Changes to a nanobody directed at the DnaJ J domain

The target was the J domain of the chaperone protein DnaJ from Shouchella clausii. The site comprised helical surfaces rich in basic and aromatic residues, together with the adjoining His-Pro-Asp loop.

Target sequence: DYYEVLGVDRNASVEEVKKAYRKLARKYHPDVNKEEDAEAKFKEVKEAYDTLSDPQKKARYDQFG

Starting nanobody: QVQLQESGGGLVQAGGSLRLSCAASGTIASNGYMGWYRQAPGKEREFVAAILEEDFGIYADSVKGRFTISRDNAKNTVYLQMNSLKPEDTAVYYCAVDQFPPGSTRLERYWGQGTQVTVSS

Structure prediction before any mutation:
């Protein structure tokens, strides 16, 4: 669930999604975070943002998700 | 395959500035991003900066506030503006592309050949 990945409400604004993304992307960036699952978490965070930040992709995800 | 070519390195006095460029050729995946790394003699290669979506930059603490990463999507080129240079910034600077292959949670990284930056006191 992309909303859970970013830690935001289903009704979160685009700006709230962006803020959450930037915080998590900085936290899990593989060159800054050396934990063994950082790359996987970073990928999940980027995928969630790509979908939820685009109104058309978000609408499709919410409908078919 | 992605090919990377760095340019803009050279000799500069402490306190000076340089702007590095990295031109990418070939295809970068949509989930890919570019960054800069550096390696001083006898040291391990270290992270300098990466540029993400909407020009969101992430920086190593040692360069934060002094270096700025940017890009020109029309030219498929990433830049590193280096200001207030210090002798400890002396290193070979490498451009890299990171991307996730389909179905993988492991990053794949492509390196440029490097450009020498030397900061004299």
């Amino acid at each position: 669930d992309y909303y859970e990945v970013l830690g935001v409400d289903r009704n979160a604004s685009v700006e709230e999604v962006k803020k959450a993304y930037r915080k998590l992307a900085r936290k899990y960036h593989p060159d800054v975070n050396k934990e063994e699952d950082a790359e996987a978490k970073f990928k999940e965070v980027k995928e969630a943002y790509d979908t939820l930040s685009d109104p058309q992709k978000k609408a499709r995800y919410d409908q078919f998700g | 395959q992605v090919q990377l070519q760095e340019s803009g390195g050279g000799l500069v006095q402490a306190g000076g500035s340089l702007r590095l460029s990295c031109a990418a050729s070939g295809t970068i995946a949509s989930n890919g991003y570019m960054g800069w790394y550096r390696q001083a003699p006898g040291k391990e290669r270290e992270f300098v900066a990466a540029i993400l979506e909407e020009d969101f930059g992430i920086y190593a603490d040692s360069v934060k506030g002094r270096f700025t990463i940017s890009r020109d999507n029309a030219k498929n080129t990433v830049y590193l503006q280096m200001n207030s240079l210090k002798p400890e910034d002396t290193a070979v600077y490498y451009c890299a592309v990171d991307q996730f292959p389909p179905g993988s949670t492991r990053l794949e990284r492509y390196w440029g050949q490097g450009t020498q930056v030397t900061v004299s006191s």

All structures and outcomes described here were computed predictions, not experimental measurements. Residues were numbered sequentially along each chain, not by an antibody scheme. Each round changed the parent, the best binder so far, and changes were carried forward only where stated.

In round 1, p.Gly57Met + p.Arg106His was expected to leave affinity about the same. Met57 only grazed target Arg26, and His106 gave up arginine's salt bridge to target Glu39, suggesting that this bridge was dispensable.

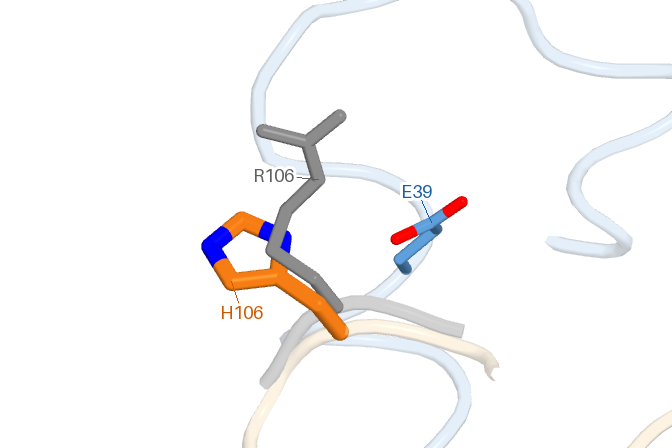
The p.Arg106His change beside target Glu39, with the old side chain gray, the new one orange and the target blue. Throughout, dashed lines are the polar contacts of just the one model drawn; only those that persist from model to model count as bonds in the text.

Round 2, p.Glu54Gly + p.Phe56Gly, was expected to reduce affinity greatly, and no reliable pose emerged. Glu54 had bonded to target Lys18 and Tyr49, while Phe56 had rested against target Arg22 and Arg26. The glycines removed both side chains and may also have loosened CDR2.

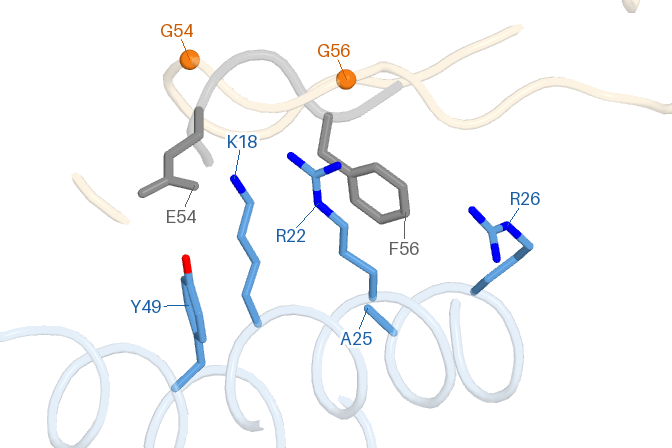
The p.Glu54Gly + p.Phe56Gly variant on the parent's pose, near target Lys18, Arg22, Arg26 and Tyr49.

With p.Glu54Met + p.Pro101Glu in round 3, predicted affinity hardly moved. Met54 replaced glutamate's polar bonds with packing against target Lys18, Tyr21 and Tyr49, perhaps an even exchange. Position 101 lost only a marginal contact with target Lys43.

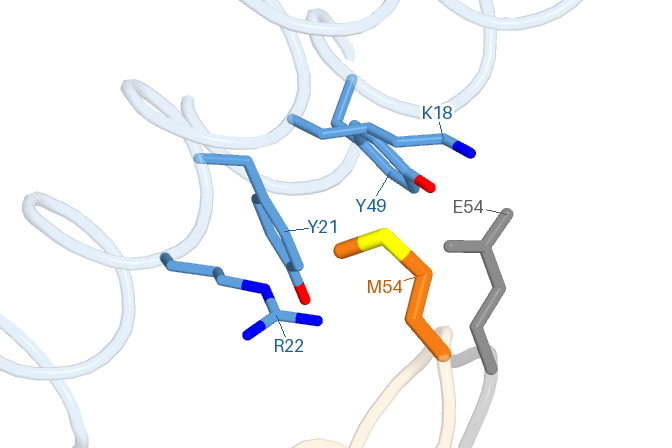
The p.Glu54Met change among target Lys18, Tyr21, Arg22 and Tyr49.

Round 4 introduced p.Phe100Leu + p.Ser104Leu, which was expected to reduce affinity. Phe100 had covered target Glu39, Phe42 and Lys43, whereas the smaller leucine reached only Lys43. Position 104 also lost its backbone hydrogen bond with that lysine, so either change could have been responsible.

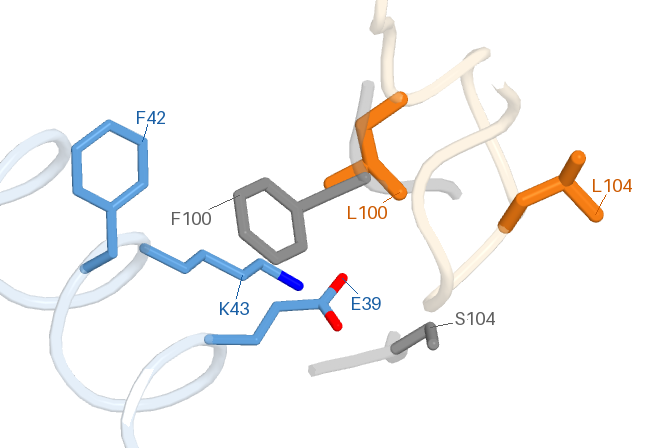
The p.Phe100Leu + p.Ser104Leu changes with target Glu39, Phe42 and Lys43.

Round 5 introduced p.Asp98Leu + p.Phe100Tyr, which was expected to enhance affinity greatly. Leu98 made little contact but removed a negative charge beside target Asp31, plausibly relieving repulsion. Tyr100 kept the ring's packing and added hydrogen bonds to the backbone of target Glu39 and Lys43. Binder Tyr33 also gained a hydrogen bond to target His29. Both changes were carried forward.

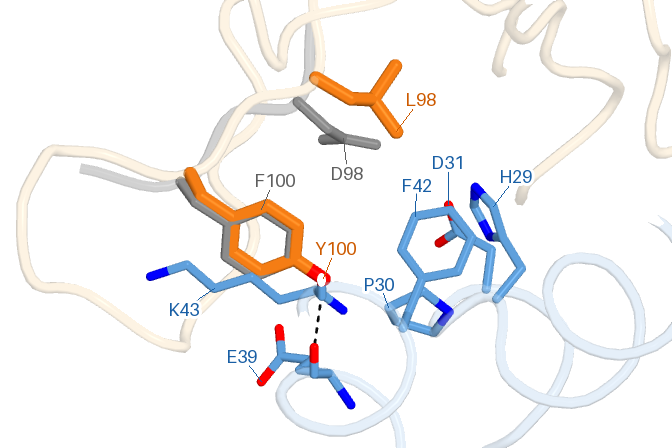
The p.Asp98Leu + p.Phe100Tyr changes with target His29, Asp31, Glu39, Phe42 and Lys43.

In round 6, p.Glu53Leu + p.Phe56Glu sharply reduced predicted affinity. Leu53 packed against the helices but lost glutamate's hydrogen bond to target Tyr21 and salt bridge to target Lys46. Glu56 formed salt bridges with target Arg22 and Arg26, where the ring had lain. These new charge pairs apparently could not offset the losses.

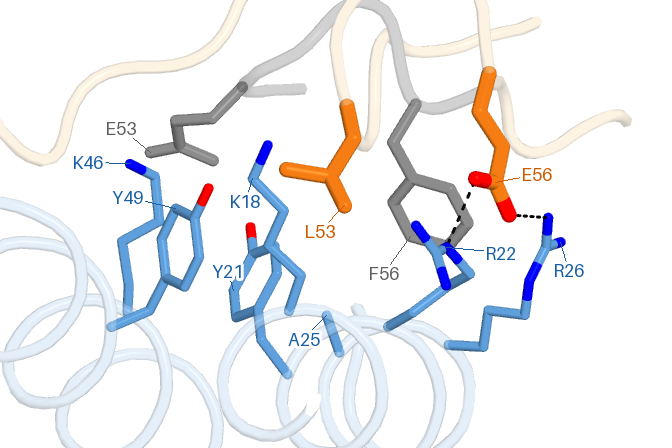
The p.Glu53Leu + p.Phe56Glu changes near target Tyr21, Arg22, Arg26 and Lys46.

The round 7 pair, p.Asn31Ile + p.Gly103Lys, was expected to reduce affinity. Ile31 gained packing against target Lys46 and Glu47, while position 103 stayed peripheral. The cost may have arisen nearby, where hydrogen bonds from binder Tyr33 to target His29 and from binder Tyr100 to target Lys43 disappeared.

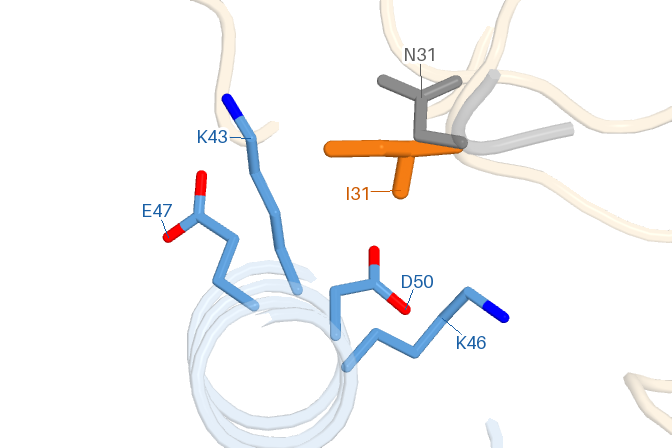
The p.Asn31Ile change beside target Lys43, Lys46, Glu47 and Asp50.

The round 8 pair, p.Asn31Asp + p.Glu54Val, was expected to enhance affinity. Binder Asp31 formed a backbone hydrogen bond with target Lys46, which asparagine had only brushed. Val54 gave up bonds to target Arg22 and Tyr49, but binder Glu53 switched to those partners from target Tyr21 and Lys46, and binder Asp55 also paired with the arginine. This rearrangement may have contributed, although neither change was tested alone. The variant became the parent.

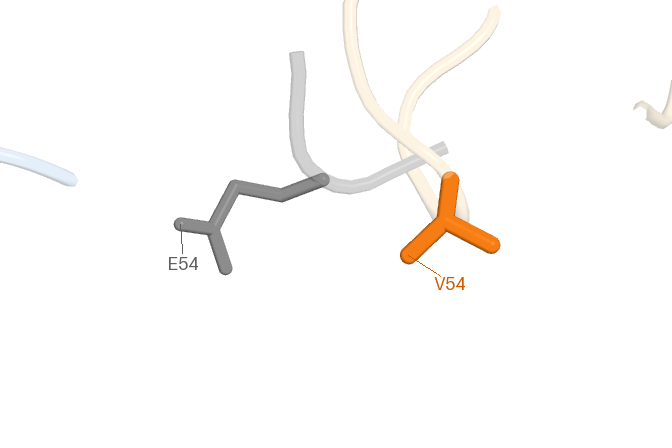
The p.Glu54Val change, with the previous binder overlaid on the new pose.

For p.Glu53Tyr + p.Gly103Ser in round 9, a large reduction in affinity was expected. Tyr53 lay against target Tyr21 and Tyr49, but it exchanged the salt bridge to target Arg22 for a hydrogen bond and no longer bonded to Tyr49. Position 103 had little contact to lose, making the missing charge a plausible cause.

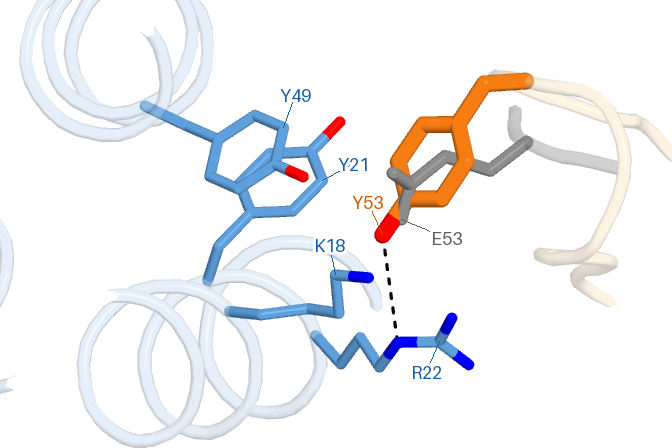
The p.Glu53Tyr change among target Lys18, Tyr21, Arg22 and Tyr49.

Round 10, p.Tyr33Thr + p.Ala50Gly, was expected to reduce affinity substantially. Tyr33 had hydrogen-bonded to target His29 and packed against it, Phe42 and Lys46; the short threonine offered only a hydrogen bond to that lysine. Gly50 lost a faint contact with target His29, and binder Glu53 lost its partners.

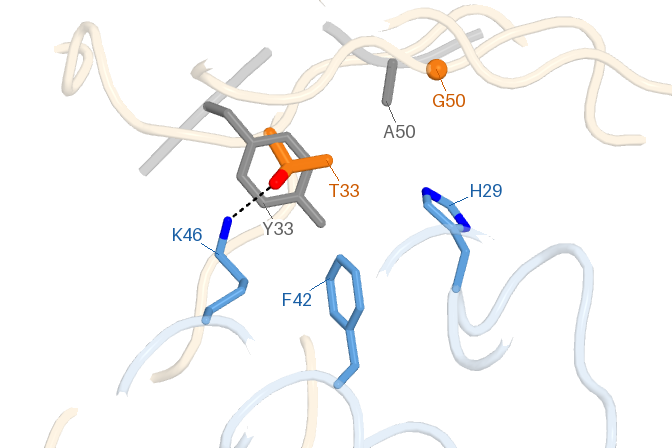
The p.Tyr33Thr + p.Ala50Gly changes with target His29, Phe42 and Lys46.

In round 11, p.Tyr33Gly + p.Leu107Val brought a steep fall in predicted affinity. Gly33 retained none of the ring's contacts, and binder Tyr100 lost its hydrogen bonds to the target backbone. Val107 kept the backbone bond with target Glu39 but no longer packed against target Pro30. The missing ring probably mattered more.

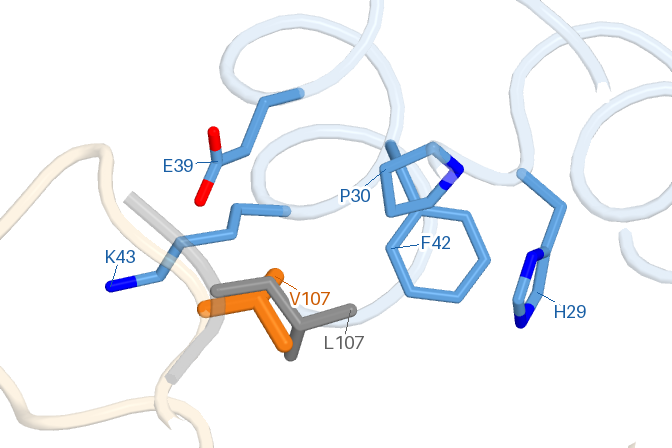
The p.Leu107Val change near target Pro30, Glu39 and Phe42.

Round 12 combined p.Gly103Tyr + p.Ser104Asp and was expected to reduce affinity. Position 103 still skimmed target Lys43, and position 104 kept its backbone hydrogen bond with that residue. The contacts did not explain the result.

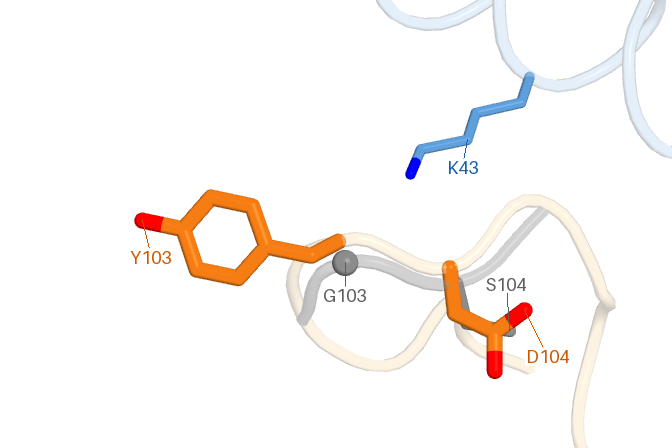
The p.Gly103Tyr + p.Ser104Asp changes beside target Lys43.

With p.Ile58Gln + p.Gly103Leu in round 13, expected affinity dropped sharply, and the binder could not be placed reliably. Ile58 had rested on target Arg26 and His29, a surface that polar glutamine may suit poorly. Replacing the flexible Gly103 could also have strained CDR3.

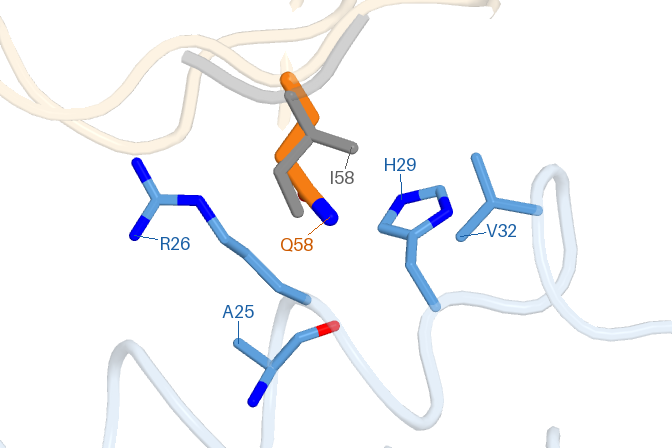
The p.Ile58Gln change on the parent's pose, with target Ala25, Arg26, His29 and Val32.

Round 14, p.Tyr33Val + p.Ser104Asp, was expected to reduce affinity greatly and left the pose uncertain. Valine lacked the ring and hydroxyl with which Tyr33 had engaged target His29, Phe42 and Lys46. Asp104, also present in round 12, may have shared the cost.

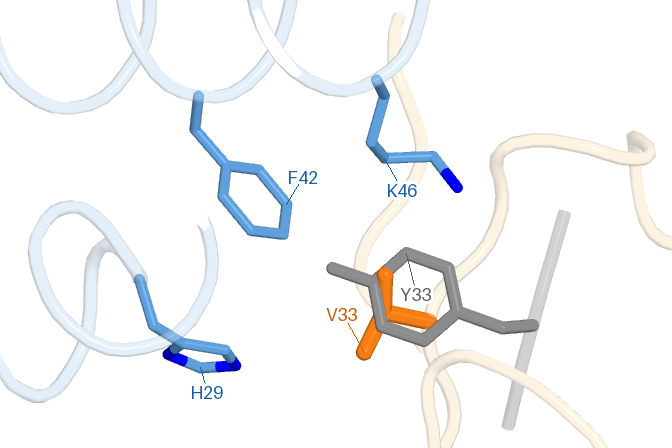
The p.Tyr33Val change with target His29, Phe42 and Lys46.

In round 15, p.Tyr100Phe + p.Arg106His left predicted affinity essentially unchanged. Phe100 lost the hydrogen bonds to the target backbone but still packed against target Phe42 and Lys43, while His106 gained a hydrogen bond to target Glu39. Unless these effects cancelled, the hydroxyl mattered little, which would point to p.Asp98Leu as the main contributor in round 5.

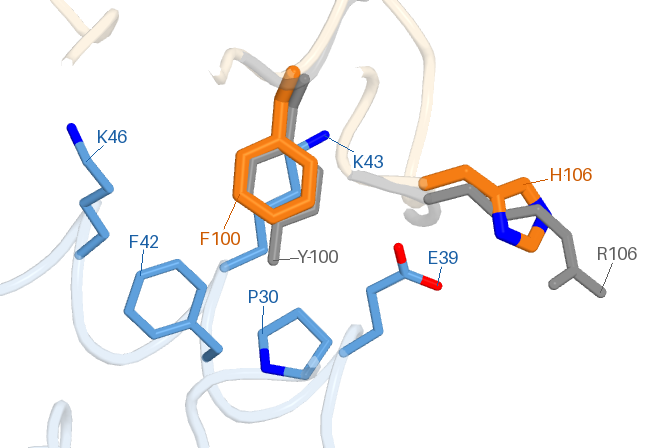
The p.Tyr100Phe + p.Arg106His changes near target Glu39, Phe42 and Lys43.

For p.Ile58Tyr + p.Thr105Trp in round 16, a major reduction in affinity was expected, with no dependable pose. Ile58 had fitted against target Arg26 and His29, and Thr105 against target Ala40. Either location may have lacked room for a bulky ring.

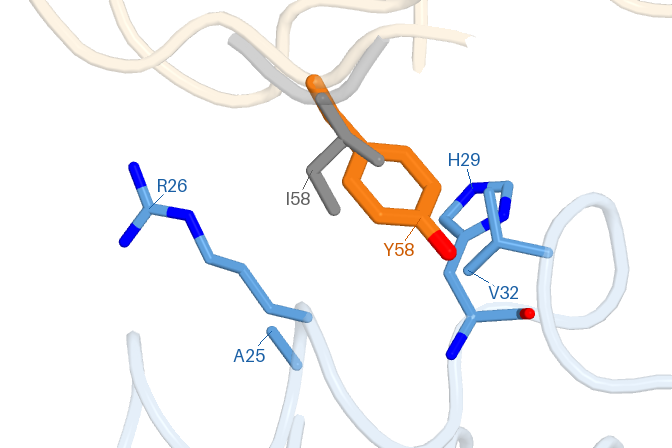
The p.Ile58Tyr change on the parent's pose, with target Ala25, Arg26, His29 and Val32.

Round 17 introduced p.Phe56Tyr + p.Tyr100Lys, which was expected to reduce affinity severely. Tyr56 hydrogen-bonded to target Arg26 but lost packing against target Tyr21 and Ala25. Lys100 made no lasting contact, perhaps because a flexible, positive side chain was a poor substitute for a ring beside target Phe42 and Lys43. Binder Ser104 and Thr105 also lost contacts.

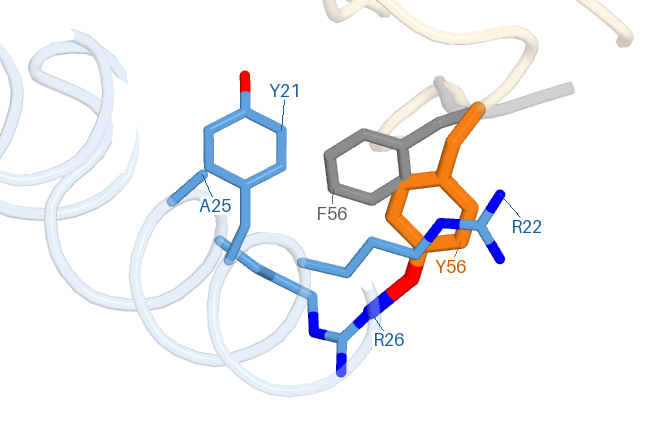
The p.Phe56Tyr change among target Tyr21, Arg22, Ala25 and Arg26.

In round 18, p.Leu52Met + p.Glu53Asn reduced predicted affinity. Met52 kept leucine's contact with target Phe42 and also reached target Lys46. Neutral Asn53, however, scarcely met target Tyr49, and neither it nor binder Asp55 formed a salt bridge with target Arg22, again suggesting a preference for glutamate at position 53.

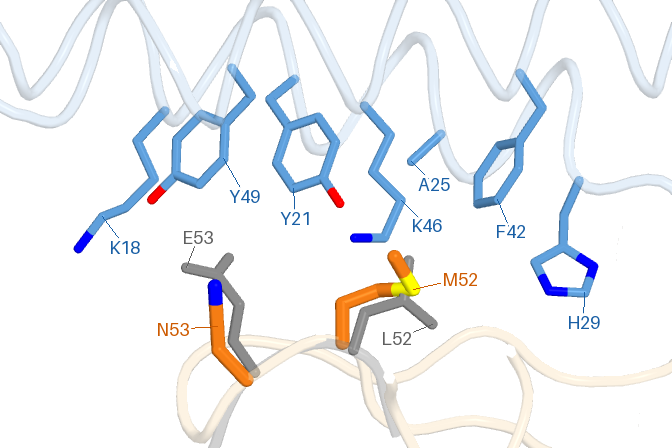
The p.Leu52Met + p.Glu53Asn changes near target Phe42, Lys46 and Tyr49.

Round 19, p.Tyr33Trp + p.Leu52Val, was expected to reduce affinity greatly. Trp33 lay against target Ala25 and His29 without tyrosine's hydrogen bond, and neither it nor the shorter Val52 packed against target Phe42. Binder Asp31 also came near the like-charged target Asp50. A larger ring apparently could not preserve the fit in this combination.

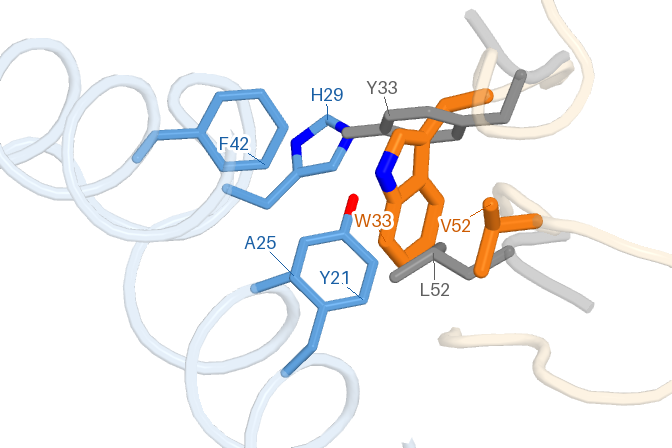
The p.Tyr33Trp + p.Leu52Val changes with target Tyr21, Ala25, His29 and Phe42, the parent overlaid on the new pose.

The best design came from round 8 and carried p.Asn31Asp + p.Glu54Val + p.Asp98Leu + p.Phe100Tyr. Together these changes were expected to enhance affinity greatly over the start, and the interface was modelled with confidence.

Final nanobody: QVQLQESGGGLVQAGGSLRLSCAASGTIASDGYMGWYRQAPGKEREFVAAILEVDFGIYADSVKGRFTISRDNAKNTVYLQMNSLKPEDTAVYYCAVLQYPPGSTRLERYWGQGTQVTVSS

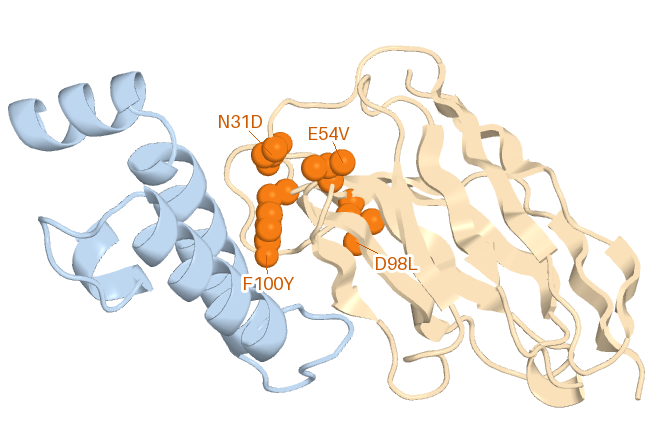
The final complex, with the target pale blue, the binder pale orange and side chains differing from the start as orange spheres.

Overall, the predictions favored an aromatic core, with tyrosine at binder position 33 against target His29, Phe42 and Lys46, and tyrosine or phenylalanine at 100 against target Phe42 and Lys43. In CDR2 they favored nonpolar Leu52, Phe56 and Ile58 for packing, with acidic Glu53 and Asp55 facing target Arg22. Around target Asp31, which binder Tyr37, Phe47 and Arg109 engaged, they favored an uncharged residue at 98. Binder positions 54 and 106 appeared more tolerant.

Because changes came in pairs, these preferences remained inferences. The predictions argued against an acid beside target Asp31, replacing Tyr33 or Ile58, neutralizing Glu53 and removing the rings at binder positions 56 or 100. They also favored leaving binder Gly103 and Ser104 intact, since every variant altering either had lower predicted affinity.